Minibinder variants against a Sulfurihydrogenibium small heat shock protein

The target is a small heat shock protein from Sulfurihydrogenibium.

Target sequence: MLSFEKPPIDILEDEEKYIVIIDLPGCKREDIEITGDEKTLKIRALKSINLPGKYILMERFTGIVKRSIRFSQYIDISKGKAVYENGCLVIYIPKAKNQFIIDTICKISIF

Starting binder sequence: NQEERLLLEKEYEAEMAKIRAIKRKYERKIKKAGGKGALKITAQLRAEKKKHVEHADMLLDQIVAFKILERRYAERLAAQ

Here is the predicted structure of the unmutated complex.
């Protein structure tokens, strides 16, 4: 069983959407994957270091970062958008306009 | 290794294909049904896809783990 770091998360909500804010320092954009369906969101990321040298102190986490969120209302994951900047991931997800939204697992693009 | 990750990715795509087929089957039924009928068909769709979604999610976890191993190996080669 692999252990994972769970990043700190805030979730904001209004009538139309959820905004998920995640601290993800030390990741490359291409190493972050956001997936979800009509009710759930999952973030997977790799924290890595690409610098030469030998560790003499190692307090920062490196490895897999994973977090799962289940929302109380249905969401339209296919219209989700994300921005990753300065080690912070912000995901915007509209609430579903009707209860008949049925999604496969969809990937959210990160800008 | 890379060969094992590629097999997992093929298996993931196979699960995604099953989920898409289930979605297409039920979407036709939902469009023709209204009100309470559409709700019932939607619930059946969600129930039928559930195990495939769970399996695809597990495959993604394994794929990410292999990507980490590949990244760490590349980092060690670059340090030589």
């Amino acid at each position: 069983m692999l252990s994972f770091e769970k990043p700190p998360i805030d979730i904001l909500e209004d009538e139309e959407k959820y905004i998920v804010i995640i601290d993800l320092p030390g990741c490359k954009r291409e190493d972050i994957e956001i997936t979800g369906d009509e009710k759930t969101l999952k973030i997977r990321a790799l924290k890595s270091i690409n610098l030469p040298g030998k560790y003499i102190l190692m307090e920062r986490f490196t490895g897999i970062v994973k977090r799962s969120i289940r929302f109380s209302q249905y969401i339209d994951i296919s219209k989700g958008k994300a921005v990753y900047e300065n080690g912070c991931l912000v995901i915007y997800i509209p609430k579903a306009k009707n209860q008949f939204i049925i999604d496969t697992i969809c990937k959210i693009s990160i800008f | 290794n890379q060969e094992e990750r590629l097999l997992l990715e093929k298996e993931y795509e196979a699960e995604m294909a099953k989920i898409r087929a289930i979605k297409r089957k039920y979407e036709r039924k939902i469009k023709k049904a209204g009100g309470k009928g559409a709700l019932k068909i939607t619930a059946q769709l969600r129930a039928e896809k559930k195990k495939h979604v769970e399996h695809a999610d597990m495959l993604l976890d394994q794929i990410v783990a292999f990507k980490i191993l590949e990244r760490r190996y590349a980092e060690r080669l670059a340090a030589q």

The target's site spans strands bearing charged residues (Glu33, Lys42, Arg44, Lys66) and hydrophobic ones (Leu46, Ile64), plus loops that include Glu38 and the stretch from Gln99 to Ile105. The 80-residue binder meets it with two helices. All structures and outcomes here are computed predictions, unverified by measurement.

Each mutant is made from and compared with the template, the best binder so far. Substitutions are always in the binder, and the partners they contact belong to the target.

The first mutant combines R46F and A65Y in helix 2. Arg46 pairs with target Glu38 and hydrogen-bonds to Tyr74 and the loop backbone, while Ala65 grazes Leu2 and Ile64. The mutant is predicted to bind about as well as the template, which stays. Phe46 rests on Glu38 and Tyr74, and Tyr65 on Leu2, so added packing may offset the lost polar bonds.

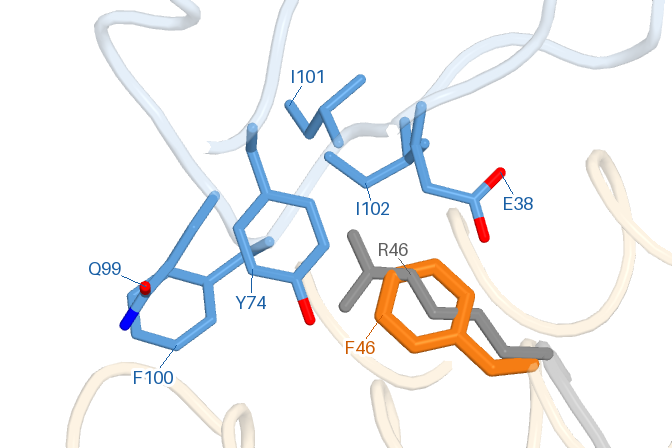
R46F near target Glu38 and Tyr74, with the old side chain gray, the new one orange and target residues blue. Here and below, any dashes link polar atoms that lie close in one sampled model; the text follows the consensus of the predictions, so the two can differ.

M16Y and D61Y replace a helix 1 methionine lying against target Ile105 and a helix 2 aspartate salt-bridged to Lys42, Arg44 and Lys66. Per the model, the pair probably lowers affinity. No reliable pose emerges, but removing an acid from that basic cluster is a plausible cause.

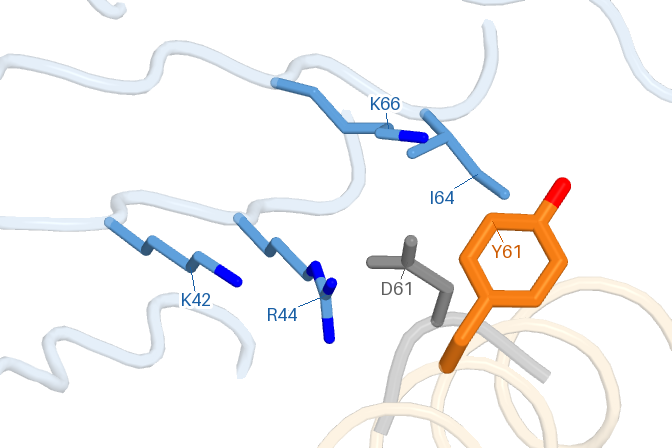
D61Y near target Lys42, Arg44 and Lys66.

L39K and K49L both fall in helix 2, where Leu39 touches target Gln99 and Phe100, and Lys49 bonds to Glu38 and the Asp103 backbone. Predicted binding moves downward. The pose is uncertain, though the chemistry suggests a mismatch: charge arrives at a hydrophobic contact and leaves an acidic one.

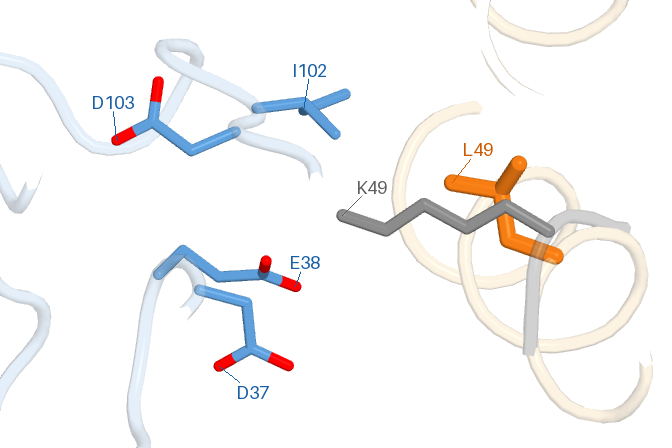
K49L near target Asp37, Glu38 and Asp103.

A38K and H52K add lysines to helix 2. Ala38 touches target Phe100, and His52 has no stable partner. The model says the pair greatly strengthens the interface, and this mutant becomes the template. Lys38 still meets Phe100, Lys52 remains unpaired, and binder Glu27, Val64 and Leu69 gain hydrophobic partners. The longer Lys38 may cover the ring better, but neither substitution can be credited alone.

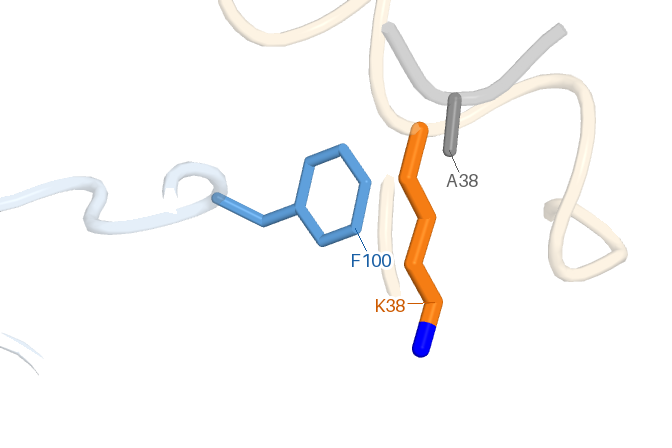
A38K beside target Phe100.

E27Q in helix 1 and L60V in helix 2 alter residues resting on target Ile102 and Arg44, respectively. This mutant is predicted to be a worse binder than the template. Both new residues keep the same partners, so the contacts do not explain the decline.

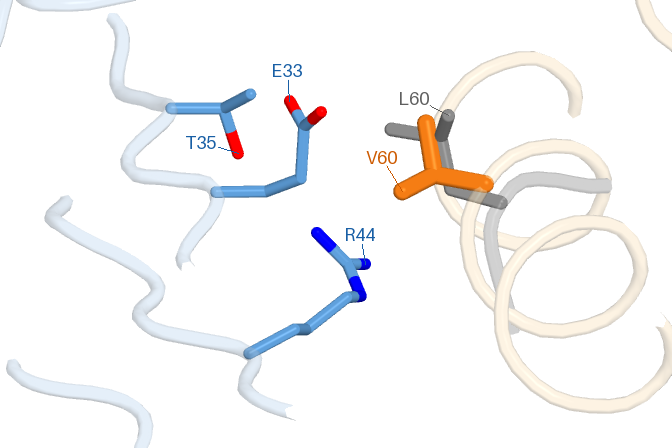
L60V near target Glu33, Thr35 and Arg44.

L39K is next paired with R46V, changing the leucine beside target Phe100 and the arginine bonded to Glu38 and the Gln99 and Ile101 backbone. Modelled affinity probably falls sharply. There is no dependable pose, but valine may be too short to replace arginine's bonds with packing, as phenylalanine might.

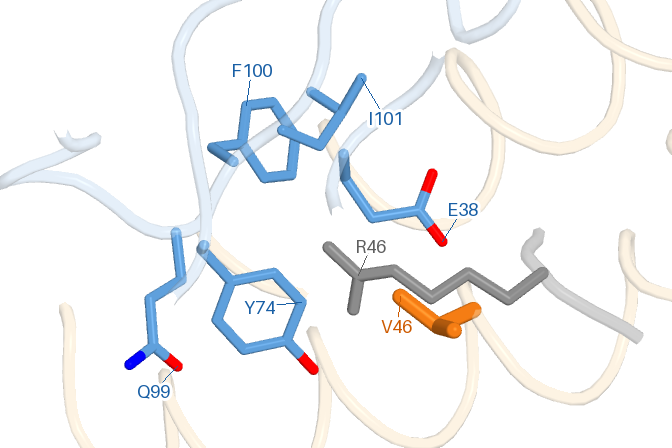
R46V near target Glu38, Tyr74 and Gln99.

E27W and D61Y put aromatics where Glu27 touches target Ile102 and Asp61 pairs with Arg44 and Lys66. Computed binding moves steeply downward, and the binder cannot be placed with confidence. Both mutants carrying D61Y fare poorly, which suggests the acid matters, although tryptophan's bulk may contribute.

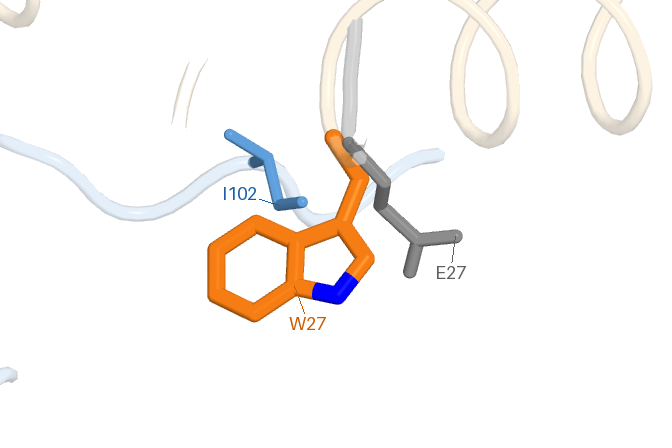
E27W beside target Ile102, with the mutant laid onto the template's pose.

L60K and R72E change helix 2 residues that lean on target Arg44 and hydrogen-bond to the Thr62 backbone, respectively. The model says the interface weakens greatly. Lys60 gains a salt bridge to Glu33, but Glu72 finds no steady partner, and contacts elsewhere with target Leu46 and Ile49 disappear. One new ion pair apparently cannot cover those losses.

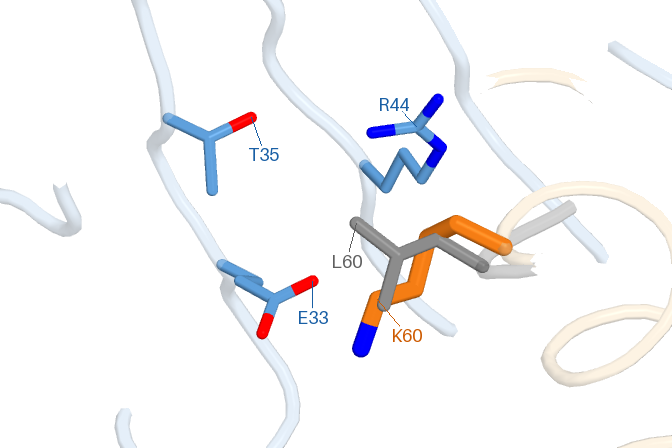
L60K near target Glu33 and Arg44.

I68L and E75K lie late in helix 2, where Ile68 contacts target Leu46, Gly63 and Ile64, and Glu75 contacts Ile49. The mutant is predicted to be a better binder and becomes the template. Both positions keep their partners, while binder Arg46 regains its hydrogen bond to Tyr74 and Asp61 its bridge to Lys42. Leucine may fit the hydrophobic patch better, or the charge reversal may help.

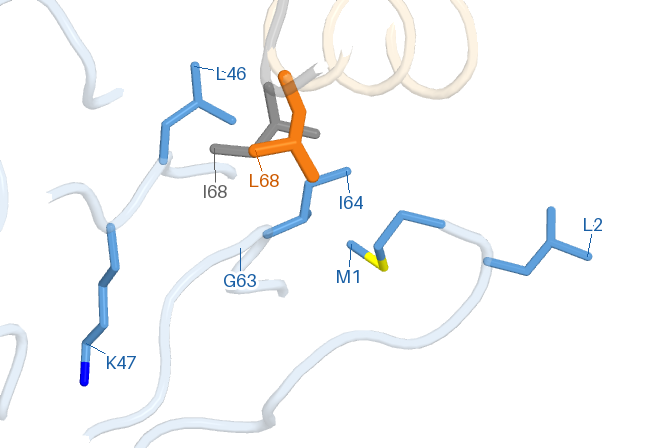
I68L near target Leu2, Leu46 and Ile64.

R46M and K49R alter two residues that each bridge to target Glu38 and hydrogen-bond to the loop backbone. Per the model, affinity probably drops. Arg49 preserves the lysine's bonds, whereas Met46 only lies against Glu38 and Ile102. The lost polar network at position 46, apparently without enough compensating packing, is the likelier cause.

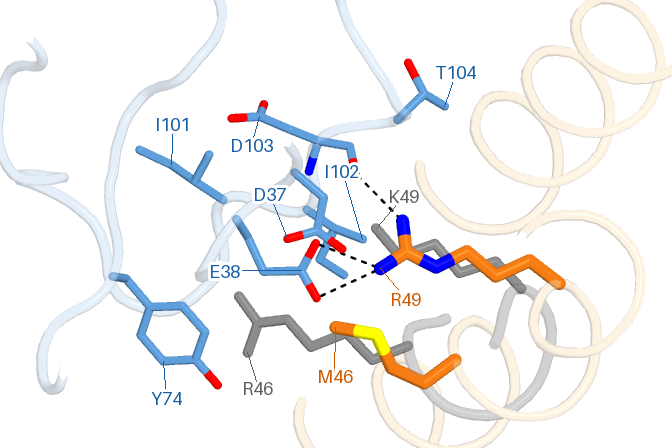
R46M and K49R near target Glu38, Tyr74 and Asp103.

K38E and L60E introduce acids where the template touches target Phe100 and Arg44. Predicted binding moves far downward. With no trustworthy pose the reason is unclear, but Glu60 might be repelled by target Glu33, and K38E removes a lysine from an earlier favorable pair.

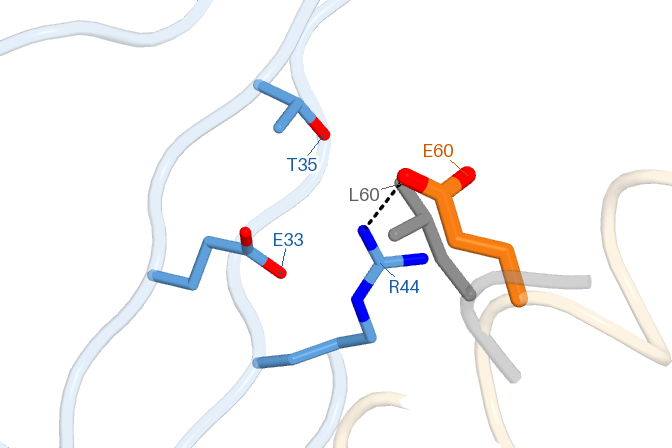
L60E near target Glu33, Thr35 and Arg44.

R20E changes a helix 1 residue that grazes target Thr104, and D57N neutralizes a helix 2 acid paired with Lys42 and Arg44. The model says the interface stays about as strong, and the template is kept. Glu20 rests on Thr104, while Asn57 touches Lys42 and hydrogen-bonds to Arg44, perhaps standing in for the salt bridges.

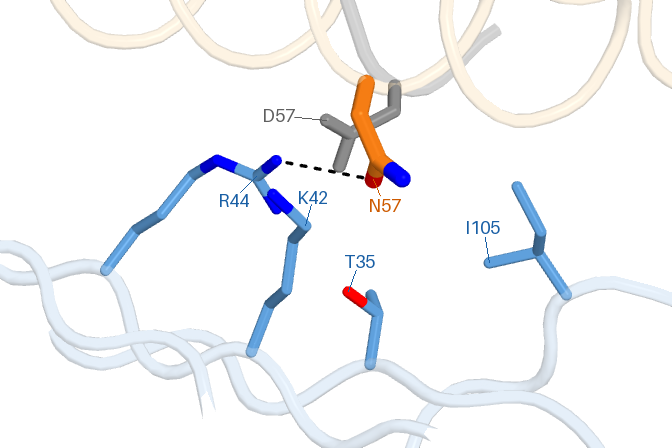
D57N near target Lys42 and Arg44.

I19N and L60N make polar two residues resting on target Thr104 and Arg44. The mutant is expected to bind about as well as the template and is not carried forward. Both keep their partners, Asn19 adds a backbone hydrogen bond to Thr104, and Asn60 and binder Tyr12 bond to Glu33. Hydrogen bonds lost at target Tyr74 and Asp103 may cancel these gains.

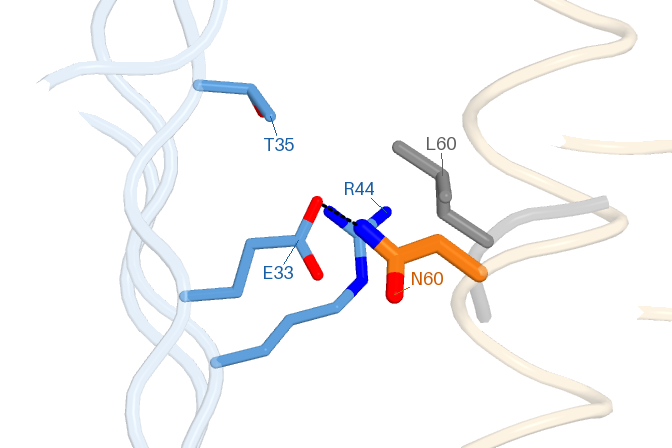
L60N near target Glu33 and Arg44.

T42A and L45G shrink helix 2 residues that touch target Phe100 and Ile102, respectively. Per the model, the pair probably boosts affinity, and this mutant becomes the template. Gly45 hardly reaches Ile102, but Ala42 contacts both residues, binder Ile30 gains Phe100, and Leu39 gains Gln99. Smaller side chains may let the target loop settle closer.

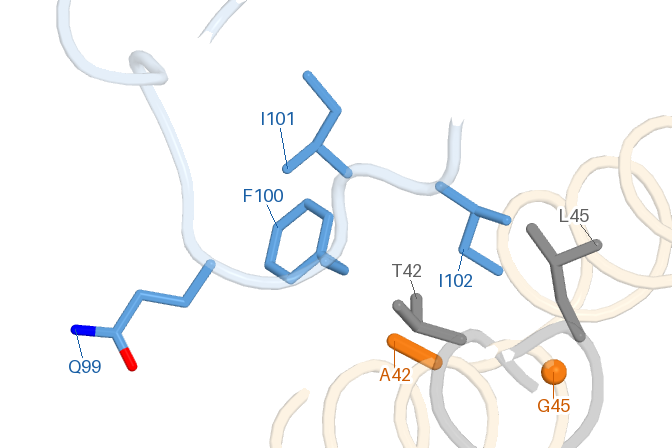
T42A and L45G near target Phe100 and Ile102.

A42G removes the methyl group against target Phe100 and Ile102, and V64I enlarges a valine lying on target Leu46 and Ile64. Modelled binding moves sharply downward. The new isoleucine adds contacts with Arg44 and Ala45, but Gly42 loses its hold and binder Arg46 loses its Glu38 bridge. Glycine may leave a gap and loosen the helix, though crowding by isoleucine is also possible.

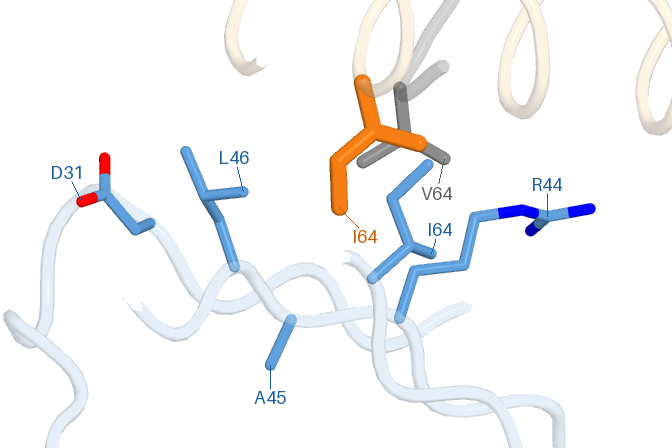
V64I near target Arg44, Leu46 and Ile64.

R20Y and K49N replace an arginine touching target Thr104 and a lysine bonded to Asp37, Glu38 and the Asp103 backbone. The model says the interface becomes much weaker. Tyr20 only brushes Ile105 and Cys106, and Asn49 merely touches Thr104. Short, neutral asparagine probably cannot serve the acidic loop as lysine does.

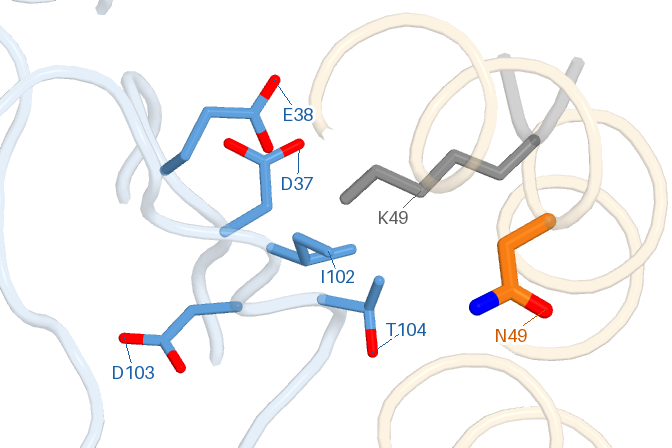
K49N near target Asp37, Glu38 and Asp103.

L39F and D57W enlarge the leucine on target Gln99 and Phe100 and the aspartate paired with Lys42 and Arg44. The mutant is predicted to bind about as well as the template, which stays. Phe39 keeps Phe100, while Trp57 hydrogen-bonds to Thr35 and spreads over neighbors including Lys42 and Ile105. Broader packing seems to balance the lost salt bridges.

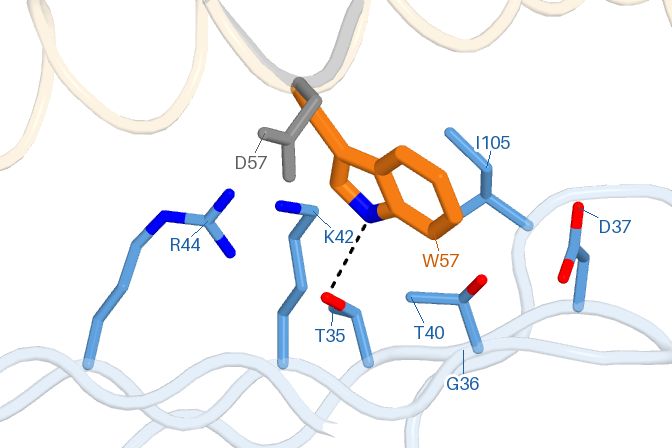
D57W near target Thr35, Lys42, Arg44 and Ile105.

The best design overall carries A38K, T42A, L45G, H52K, I68L and E75K, and is predicted to bind far better than the start.

Final sequence: NQEERLLLEKEYEAEMAKIRAIKRKYERKIKKAGGKGKLKIAAQGRAEKKKKVEHADMLLDQIVAFKLLERRYAKRLAAQ

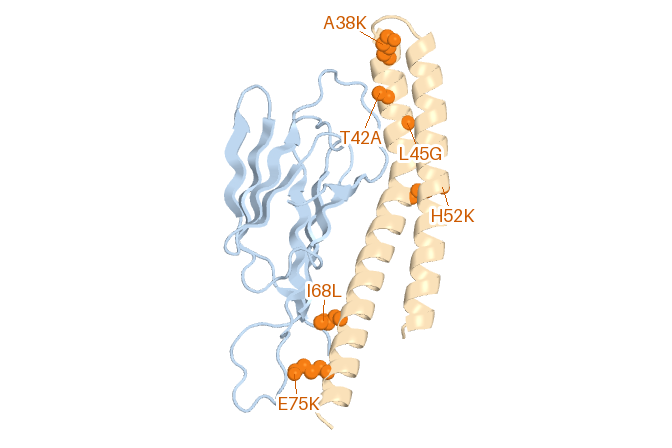
The final complex, with the target pale blue, the binder pale orange and side chains that differ from the start as orange spheres.

Because substitutions come in pairs, preferences at single positions are inferences. Against target Phe100 and Ile102, the predictions favor close packing, with Lys38, a hydrophobic residue at binder position 39, and small Ala42 alongside Gly45. Target Asp37 and Glu38 call for a long positive side chain at binder position 49, supported by Arg46. The basic strand residues favor binder Asp61, whereas position 57 tolerates neutral hydrogen-bonding side chains. Target Leu46 and Ile64 suit binder Val64 and Leu68, with Arg72 and Lys75 bonding to nearby target backbone. The predictions argue against glycine at binder position 42, lysine at 39, valine or methionine at 46, a neutral residue at 49, either charge at 60 and tyrosine at 61.